Designing a minibinder for a Chloroflexota cupin

The target is a cupin domain-containing protein from Chloroflexota, or possibly one domain of it.

Target sequence: MTTFKYAQLPVTEVSPDMRRRLVHTDHIMLVIVDLDGPSTAVPLHQHPHEQISYIVEGEVNFVIGDGAERAVDRVGPGDAVVVPPDAPHTVEVLTESARVIDCFYPIREDFL

Starting minibinder: NDEKAKEALVFQVKQLYEDGKISERDMEELVYQAERMNAADFQRYFQDYARRNGLAKYVKGFM

Modelled complex:
């Protein structure tokens, strides 16, 4: 059994409103994303990794696609979003804060 | 919101400067250009700058 204590996980400051912590195996990564809000928007981004996003706290507009293919869904605690590989996506934080868990396969080596 | 997305990108520009990866001149030029573009255009500009200067590995992904 290998246990990772939240308080001891290294913190990456991605932006003034965004921090992340992560744990991973050789193949699967779990990222704990903390976002400050309201009105925080993360720049649009994409990657080939499969992604499931799970909302732990707060509410966000989850955005997938751009231009004519753009879709928006408001999601809150308990909701999950599947992001297809290479799909442009972002979130807009609607509450004072949000916590999102991102699961990736394969691991995001660019986060290491 | 567009300004918040730009703020996130400018934060990373300043991190590159604080980490000694870019000069003060380059940091100031990038910030100046951010003021003249929306977030999507500046993101492309910044990513292209980082690629051309061998700095892509220091630019942090978001989600």

Every structure and outcome here comes from computation, and no affinity has been measured.

Round 1. F62L changes the binder's second-to-last residue, which rests against target V14, M18, V42, P43 and H45. Computed binding goes down sharply, and the starting design remains the running best. The variant has no reliable predicted placement. Leucine is still hydrophobic, but probably lacks the broad, flat surface needed to span this patch.

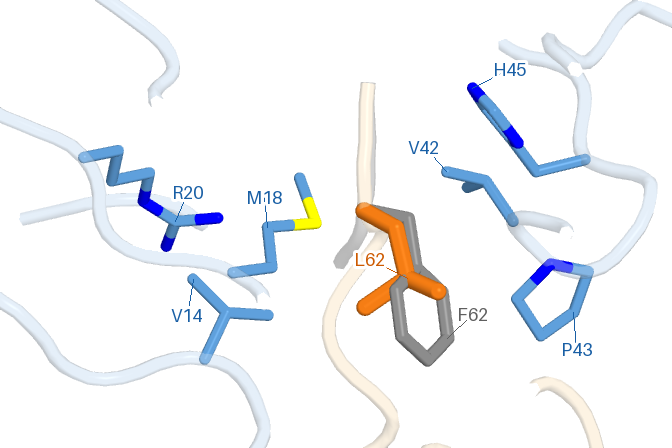
F62L beside target V14, M18, V42, P43 and H45, with the old side chain gray, the new one orange and the target's residues blue. Throughout, dashed lines are the polar contacts of just the one model drawn; the text counts only contacts that most of the models share.

Round 2. F11M+K60F alters two binder residues that share a stretch of target. F11, in helix 1, lies along target E13 to P16, while K60, in the C-terminal tail, touches target T12 and V14 and hydrogen-bonds to the E13 backbone. The pair comes out far behind in the prediction. No dependable pose emerges, and either the lost ring or the lost lysine could be responsible.

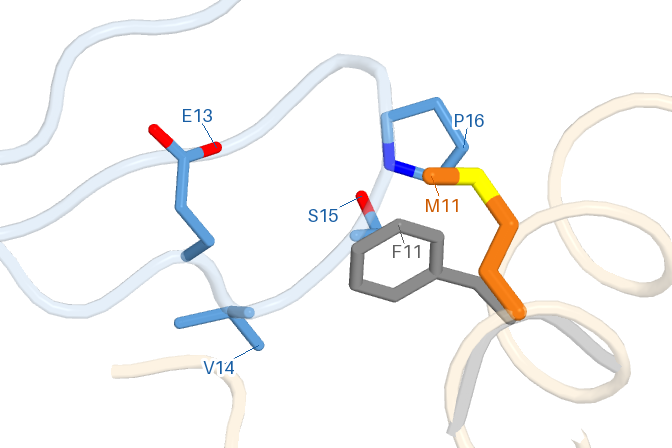
F11M near target E13 to P16, with the variant laid onto the earlier design's pose.

Round 3. F11E+M63I replaces the same ring and the binder's terminal methionine. M63 nestles among target M18, V33, H45, V91 and V100, and its backbone hydrogen-bonds to target H45, H47 and H89. The combination is predicted to be very damaging, leaving the binder's position uncertain. A charge on a packing surface and a shorter side chain in the pocket are both plausible causes.

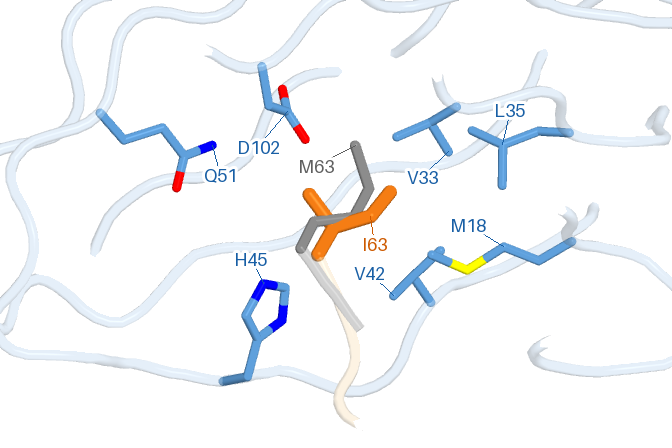
M63I among target M18, V33, L35, V42 and H45.

Round 4. F62W swaps the ring that sits on target V14, M18, V42, P43 and H45. Computed binding goes up, and this becomes the running best. Tryptophan keeps all those partners and adds target S15. Next door, binder M63 picks up target V42 and a hydrogen bond to Q51, while binder N1 bonds to the target S39 backbone. The larger ring probably fills the patch more completely.

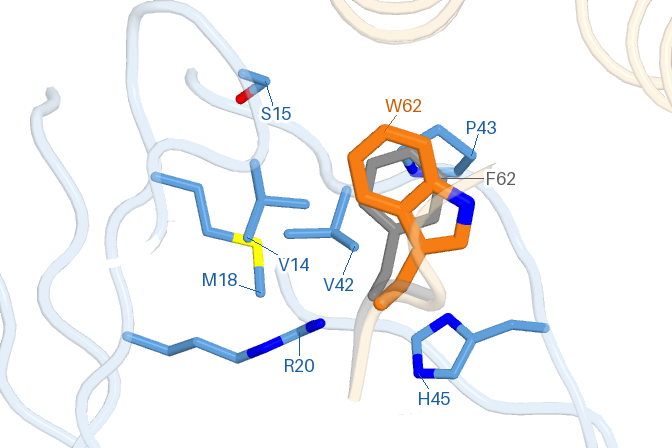
F62W with target V14, S15, M18, V42, P43 and H45.

Round 5. F11T+G61D changes the binder's F11, now against target V14, S15 and P16, and its tail glycine, whose backbone hydrogen-bonds to target R20. Together they are predicted to diminish binding greatly, and no trustworthy complex results. Threonine offers much less surface, and aspartate may crowd the tail or restrict its backbone, but their effects cannot be separated.

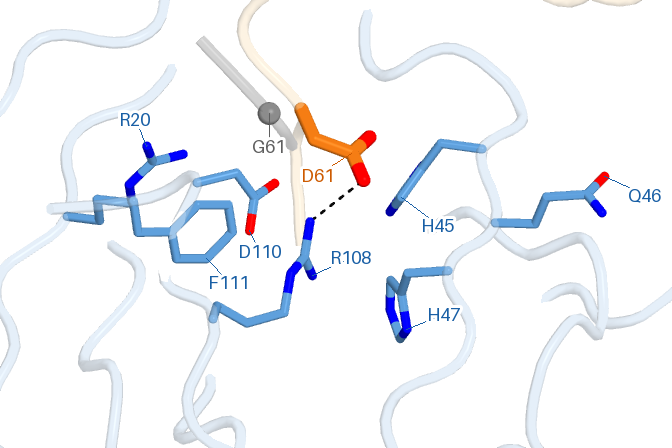
G61D near target R20, H47, R108 and D110.

Round 6. Q43Y replaces a glutamine in binder helix 3 that hydrogen-bonds to the backbone of target L44. The variant comes out behind in the prediction. Tyrosine leans on target H45 instead, and binder K60 bonds to the target E13 backbone, but binder N1, A8 and Q15 each lose a contact. In this setting, the new packing apparently does not repay those losses.

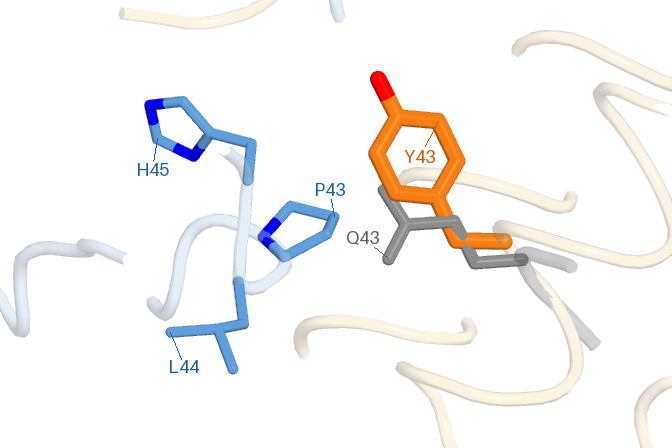
Q43Y beside target P43, L44 and H45.

Round 7. N1S changes the binder's first residue, which touches target S39 and hydrogen-bonds to its backbone. The substitution is predicted to be tolerated, with about the same result, and is not kept. Serine only grazes target S39 and A41, and binder M63 loses its bond to target Q51. Neither lost hydrogen bond seems to matter much.

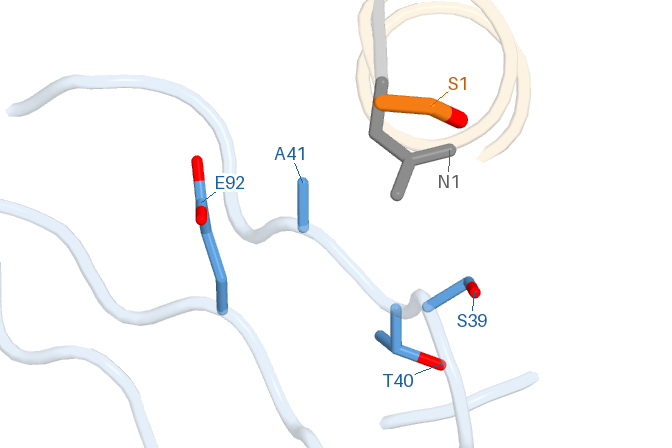
N1S near target S39, T40 and A41.

Round 8. A5I+Q33K changes a helix 1 alanine that touches target P43 and a helix 2 glutamine with no lasting target contact. The pair is predicted to boost binding and becomes the running best. Isoleucine reaches both target A41 and P43, although binder N1, A8 and M63 each give up a contact. K33 stays off the interface, so the extra hydrophobic packing is the likelier explanation, but neither substitution is tested alone.

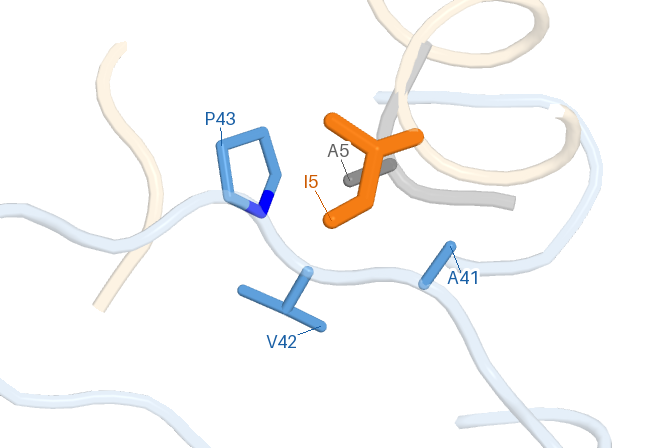
A5I beside target A41, V42 and P43.

Round 9. N1S+A40R+Q43Y involves binder N1, which now just brushes target A41, binder A40, which has no stable partner, and binder Q43, bonded to the target L44 backbone. The trio comes out ahead in the prediction, and all three are carried forward. R40 forms a salt bridge with target D66, S1 makes a backbone-to-backbone bond with target T40, and Y43 settles on target P43. Binder I5 extends to target T40 and V42, and binder M63 to target L35, while binder L9 leaves target P43. The salt bridge is a tempting explanation, since the other two substitutions did not help singly, but the background has changed too.

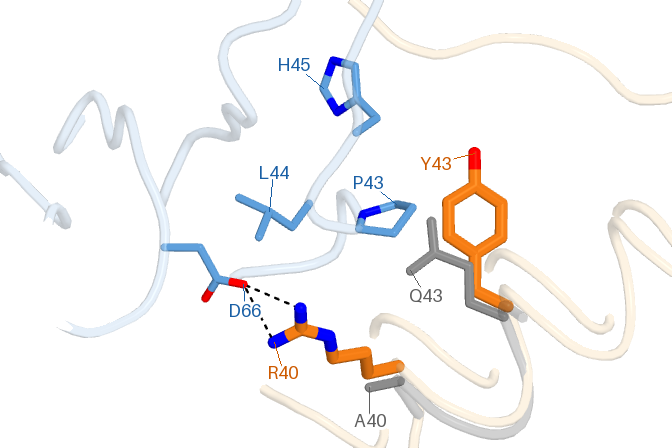
Q43Y and A40R with target P43, L44, H45 and D66.

Round 10. E7W+Q15L changes two helix 1 residues: E7 has no persistent contact, and Q15 hydrogen-bonds to the backbone of target E13. Computed binding goes down steeply. W7 reaches target P16, but L15 hardly meets target E13, and binder M63 stops packing against target H45. Leucine's side chain cannot hydrogen-bond, which may be the main cost, though tryptophan could contribute.

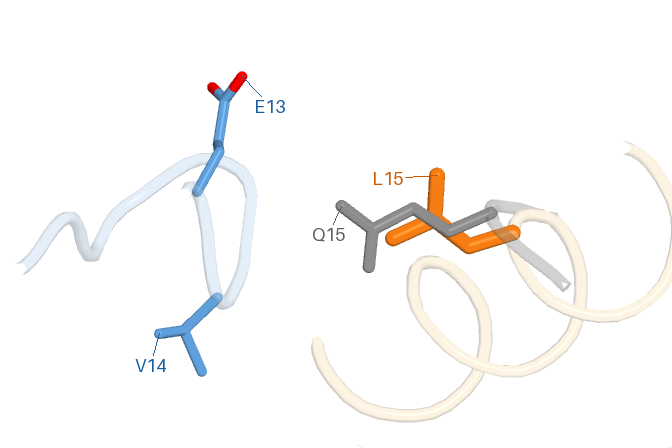
Q15L next to target E13 and V14.

Round 11. I5F+R40H+K60R alters the binder's packing on target T40 to P43, its salt bridge to target D66, and its tail contact with target T12 and V14, respectively. The set is predicted to be highly damaging. F5 touches only target P43, and H40, shorter than arginine and mostly neutral, loses the bridge. R60 keeps its neighbors and bonds to the target E13 backbone, while binder Q15 loses its own bond there. Several losses probably add up.

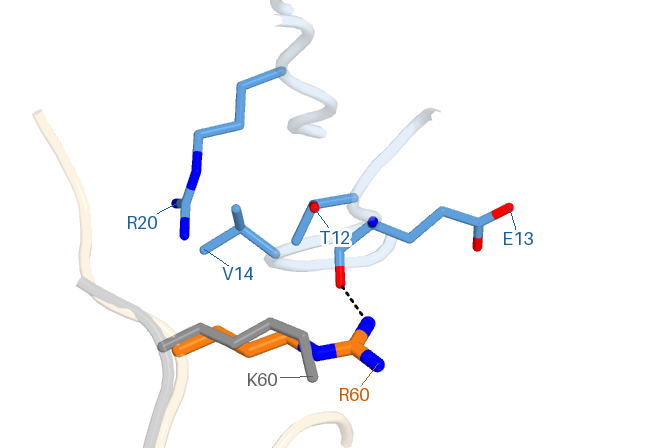
K60R with target T12, E13, V14 and R20.

Round 12. S1N+Y43Q+W62F restores three starting residues. In the running best, S1 bonds to target T40, Y43 rests on target P43, and W62 covers the patch around target V14 and M18. This variant falls far behind in the prediction. Q43 regains the target L44 backbone, but N1 makes only glancing contact, F62 misses target S15, and binder K4, I5 and M63 lose some packing. That fits round 4's preference for tryptophan, and shows that keeping R40 is not enough.

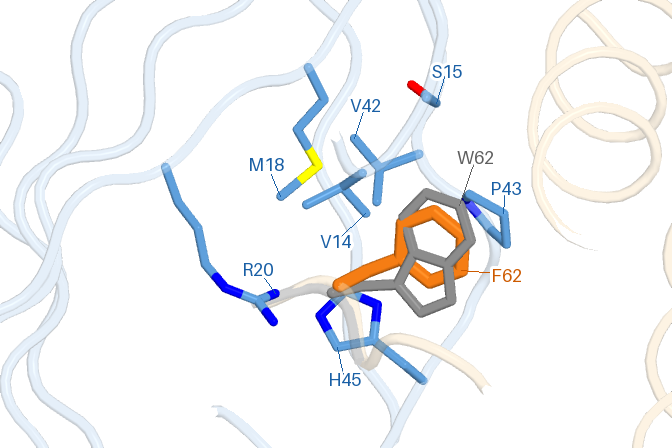
W62F with target V14, S15, M18, V42, P43 and H45.

Round 13. F11I changes only the binder ring lying along target E13 to P16. Computed binding goes down a long way. Isoleucine reaches just target P16, and binder Q12 and Q15 lose their hydrogen bonds to the target V14 and E13 backbone. The ring seems both to cover this stretch and to hold helix 1 where those glutamines can reach it.

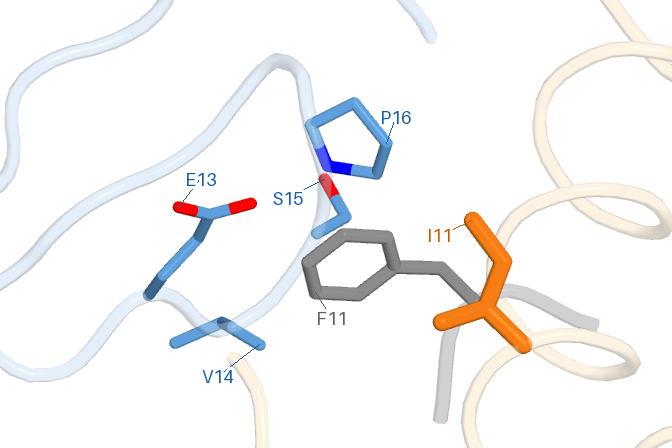
F11I alongside target E13, V14, S15 and P16.

Round 14. E7M+F11M replaces the binder's unengaged glutamate and the ring on target E13 to P16. The pair is predicted to diminish binding severely. M7 finds no regular partner, M11 holds only target P16, and binder Q12 and S1 lose their hydrogen bonds, despite some added packing by binder R40. The echo of round 13 suggests that hydrophobicity alone is insufficient at position 11.

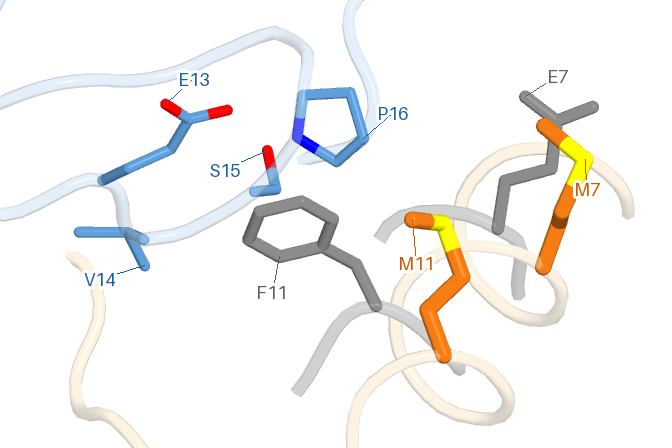
F11M and E7M near target E13 to P16.

Round 15. M63I changes the binder's terminal side chain, now surrounded by target V33, L35, V42, H45, V91 and V100. It comes out behind in the prediction. Isoleucine keeps target V33, V91 and V100 but loses the other packing, along with the backbone's hydrogen bond to target H47. Methionine's long, flexible chain probably fits the pocket better than a branched one.

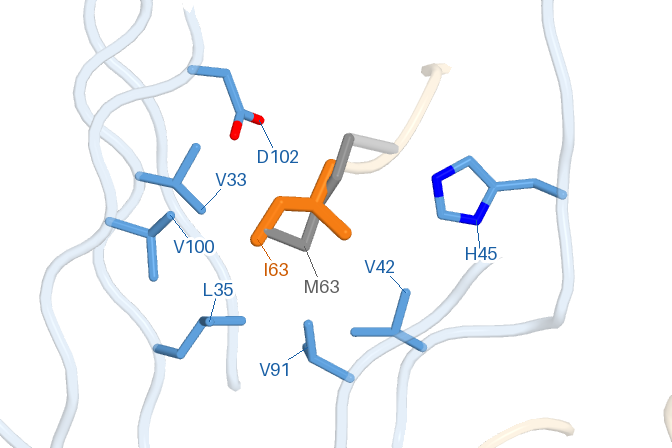
M63I among target V33, L35, V42, H45, V91 and V100.

Round 16. W62V+M63S replaces both binder residues at the tail's tip, which occupy the patch around target V14 and M18 and the pocket around target V33. Computed binding goes down heavily, and the prediction cannot place the binder with confidence. Two small side chains likely leave too little to anchor the tail.

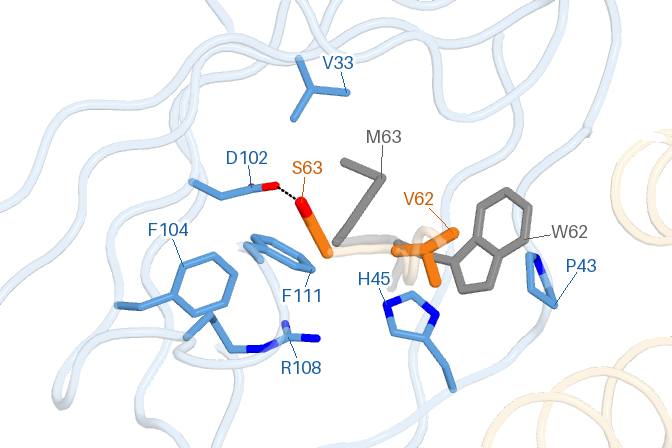
M63S and W62V near target V33, P43, H45 and F104.

Round 17. M63Q replaces the binder methionine in the pocket lined by target V33, L35, V91 and V100. The substitution is predicted to be damaging. Glutamine shifts toward target M18, V31, F104 and F111, keeps V33, and hydrogen-bonds to D102, while its backbone adds a bond to target Q51. These new contacts alone do not explain the decline. Burying a polar amide and leaving target L35, V91 and V100 may cost more than they return.

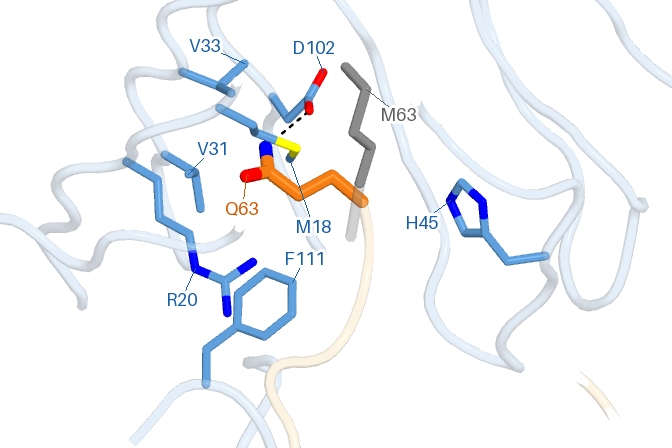
M63Q with target M18, V31, V33, H45, D102 and F111.

Round 18. I5S+A8Y changes binder I5, which covers target T40 to P43, and binder A8, which skims target S15, P16 and A41. The pair ends up well behind in the prediction, with no reliable pose. Serine gives up hydrophobic surface, and tyrosine may be too bulky for the gap, so either could unseat helix 1.

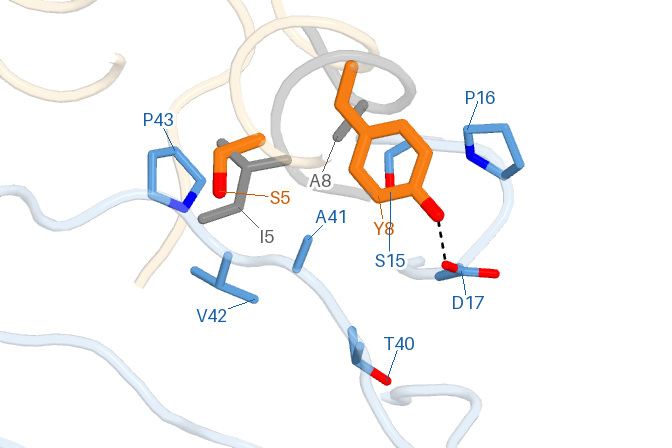
I5S and A8Y with target S15 to D17 and T40 to P43.

Round 19. K60R+M63L changes the binder lysine on target T12 and V14 and the methionine in the pocket. Computed binding goes down markedly. L63 keeps the backbone bonds to the target histidines and touches target M18, but loses L35, V42 and V100. As in round 11, R60 bonds to the target E13 backbone while binder Q15 lets go. Poorer pocket filling and competition for that backbone could both contribute.

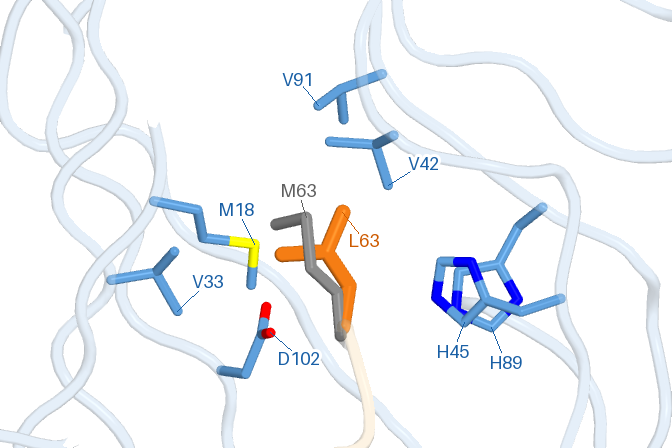
M63L among target M18, V33, V42, H45, H89 and V91.

The best design overall is the one from round 9, carrying N1S+A5I+Q33K+A40R+Q43Y+F62W. It comes out far ahead of the start in the prediction, with a confidently modelled interface.

Final sequence: SDEKIKEALVFQVKQLYEDGKISERDMEELVYKAERMNARDFYRYFQDYARRNGLAKYVKGWM

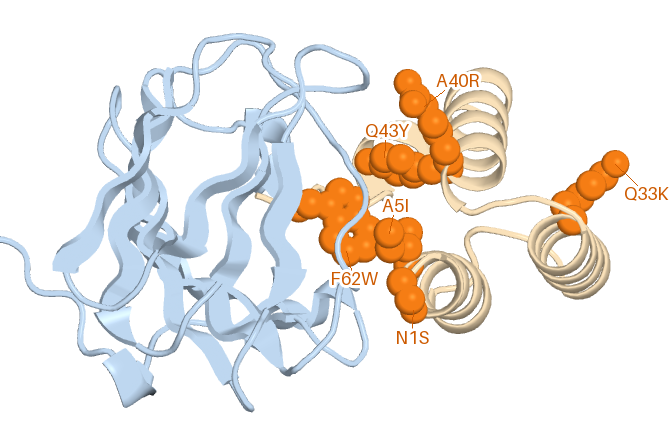
The final complex, with the target pale blue, the binder pale orange and the side chains that differ from the start as orange spheres.

The predictions favor a binder anchored by its C-terminal tail. Position 62 wants a large aromatic over target V14, M18, V42, P43 and H45, with tryptophan ahead of phenylalanine. Position 63 favors methionine in the hydrophobic pocket, with its backbone bonded to target H45, H47 and H89. Binder K60 and G61 seem worth keeping, though they were only changed alongside other residues.

On helix 1, the predictions favor phenylalanine at 11 along target E13 to P16, supported by hydrogen bonds from binder Q12 and Q15 to the target backbone. Binder K4 pairs with target D17 but was never varied. Isoleucine at 5 against target T40 to P43 and arginine at 40 opposite target D66 each arrived as part of a favorable combination, and tyrosine at 43 is favored only in company.

The predictions argue against giving up the rings at 11 or 62, putting a branched or polar side chain at 63, and trading the binder's hydrogen bonds to the target backbone for hydrophobic contact without support from neighboring changes.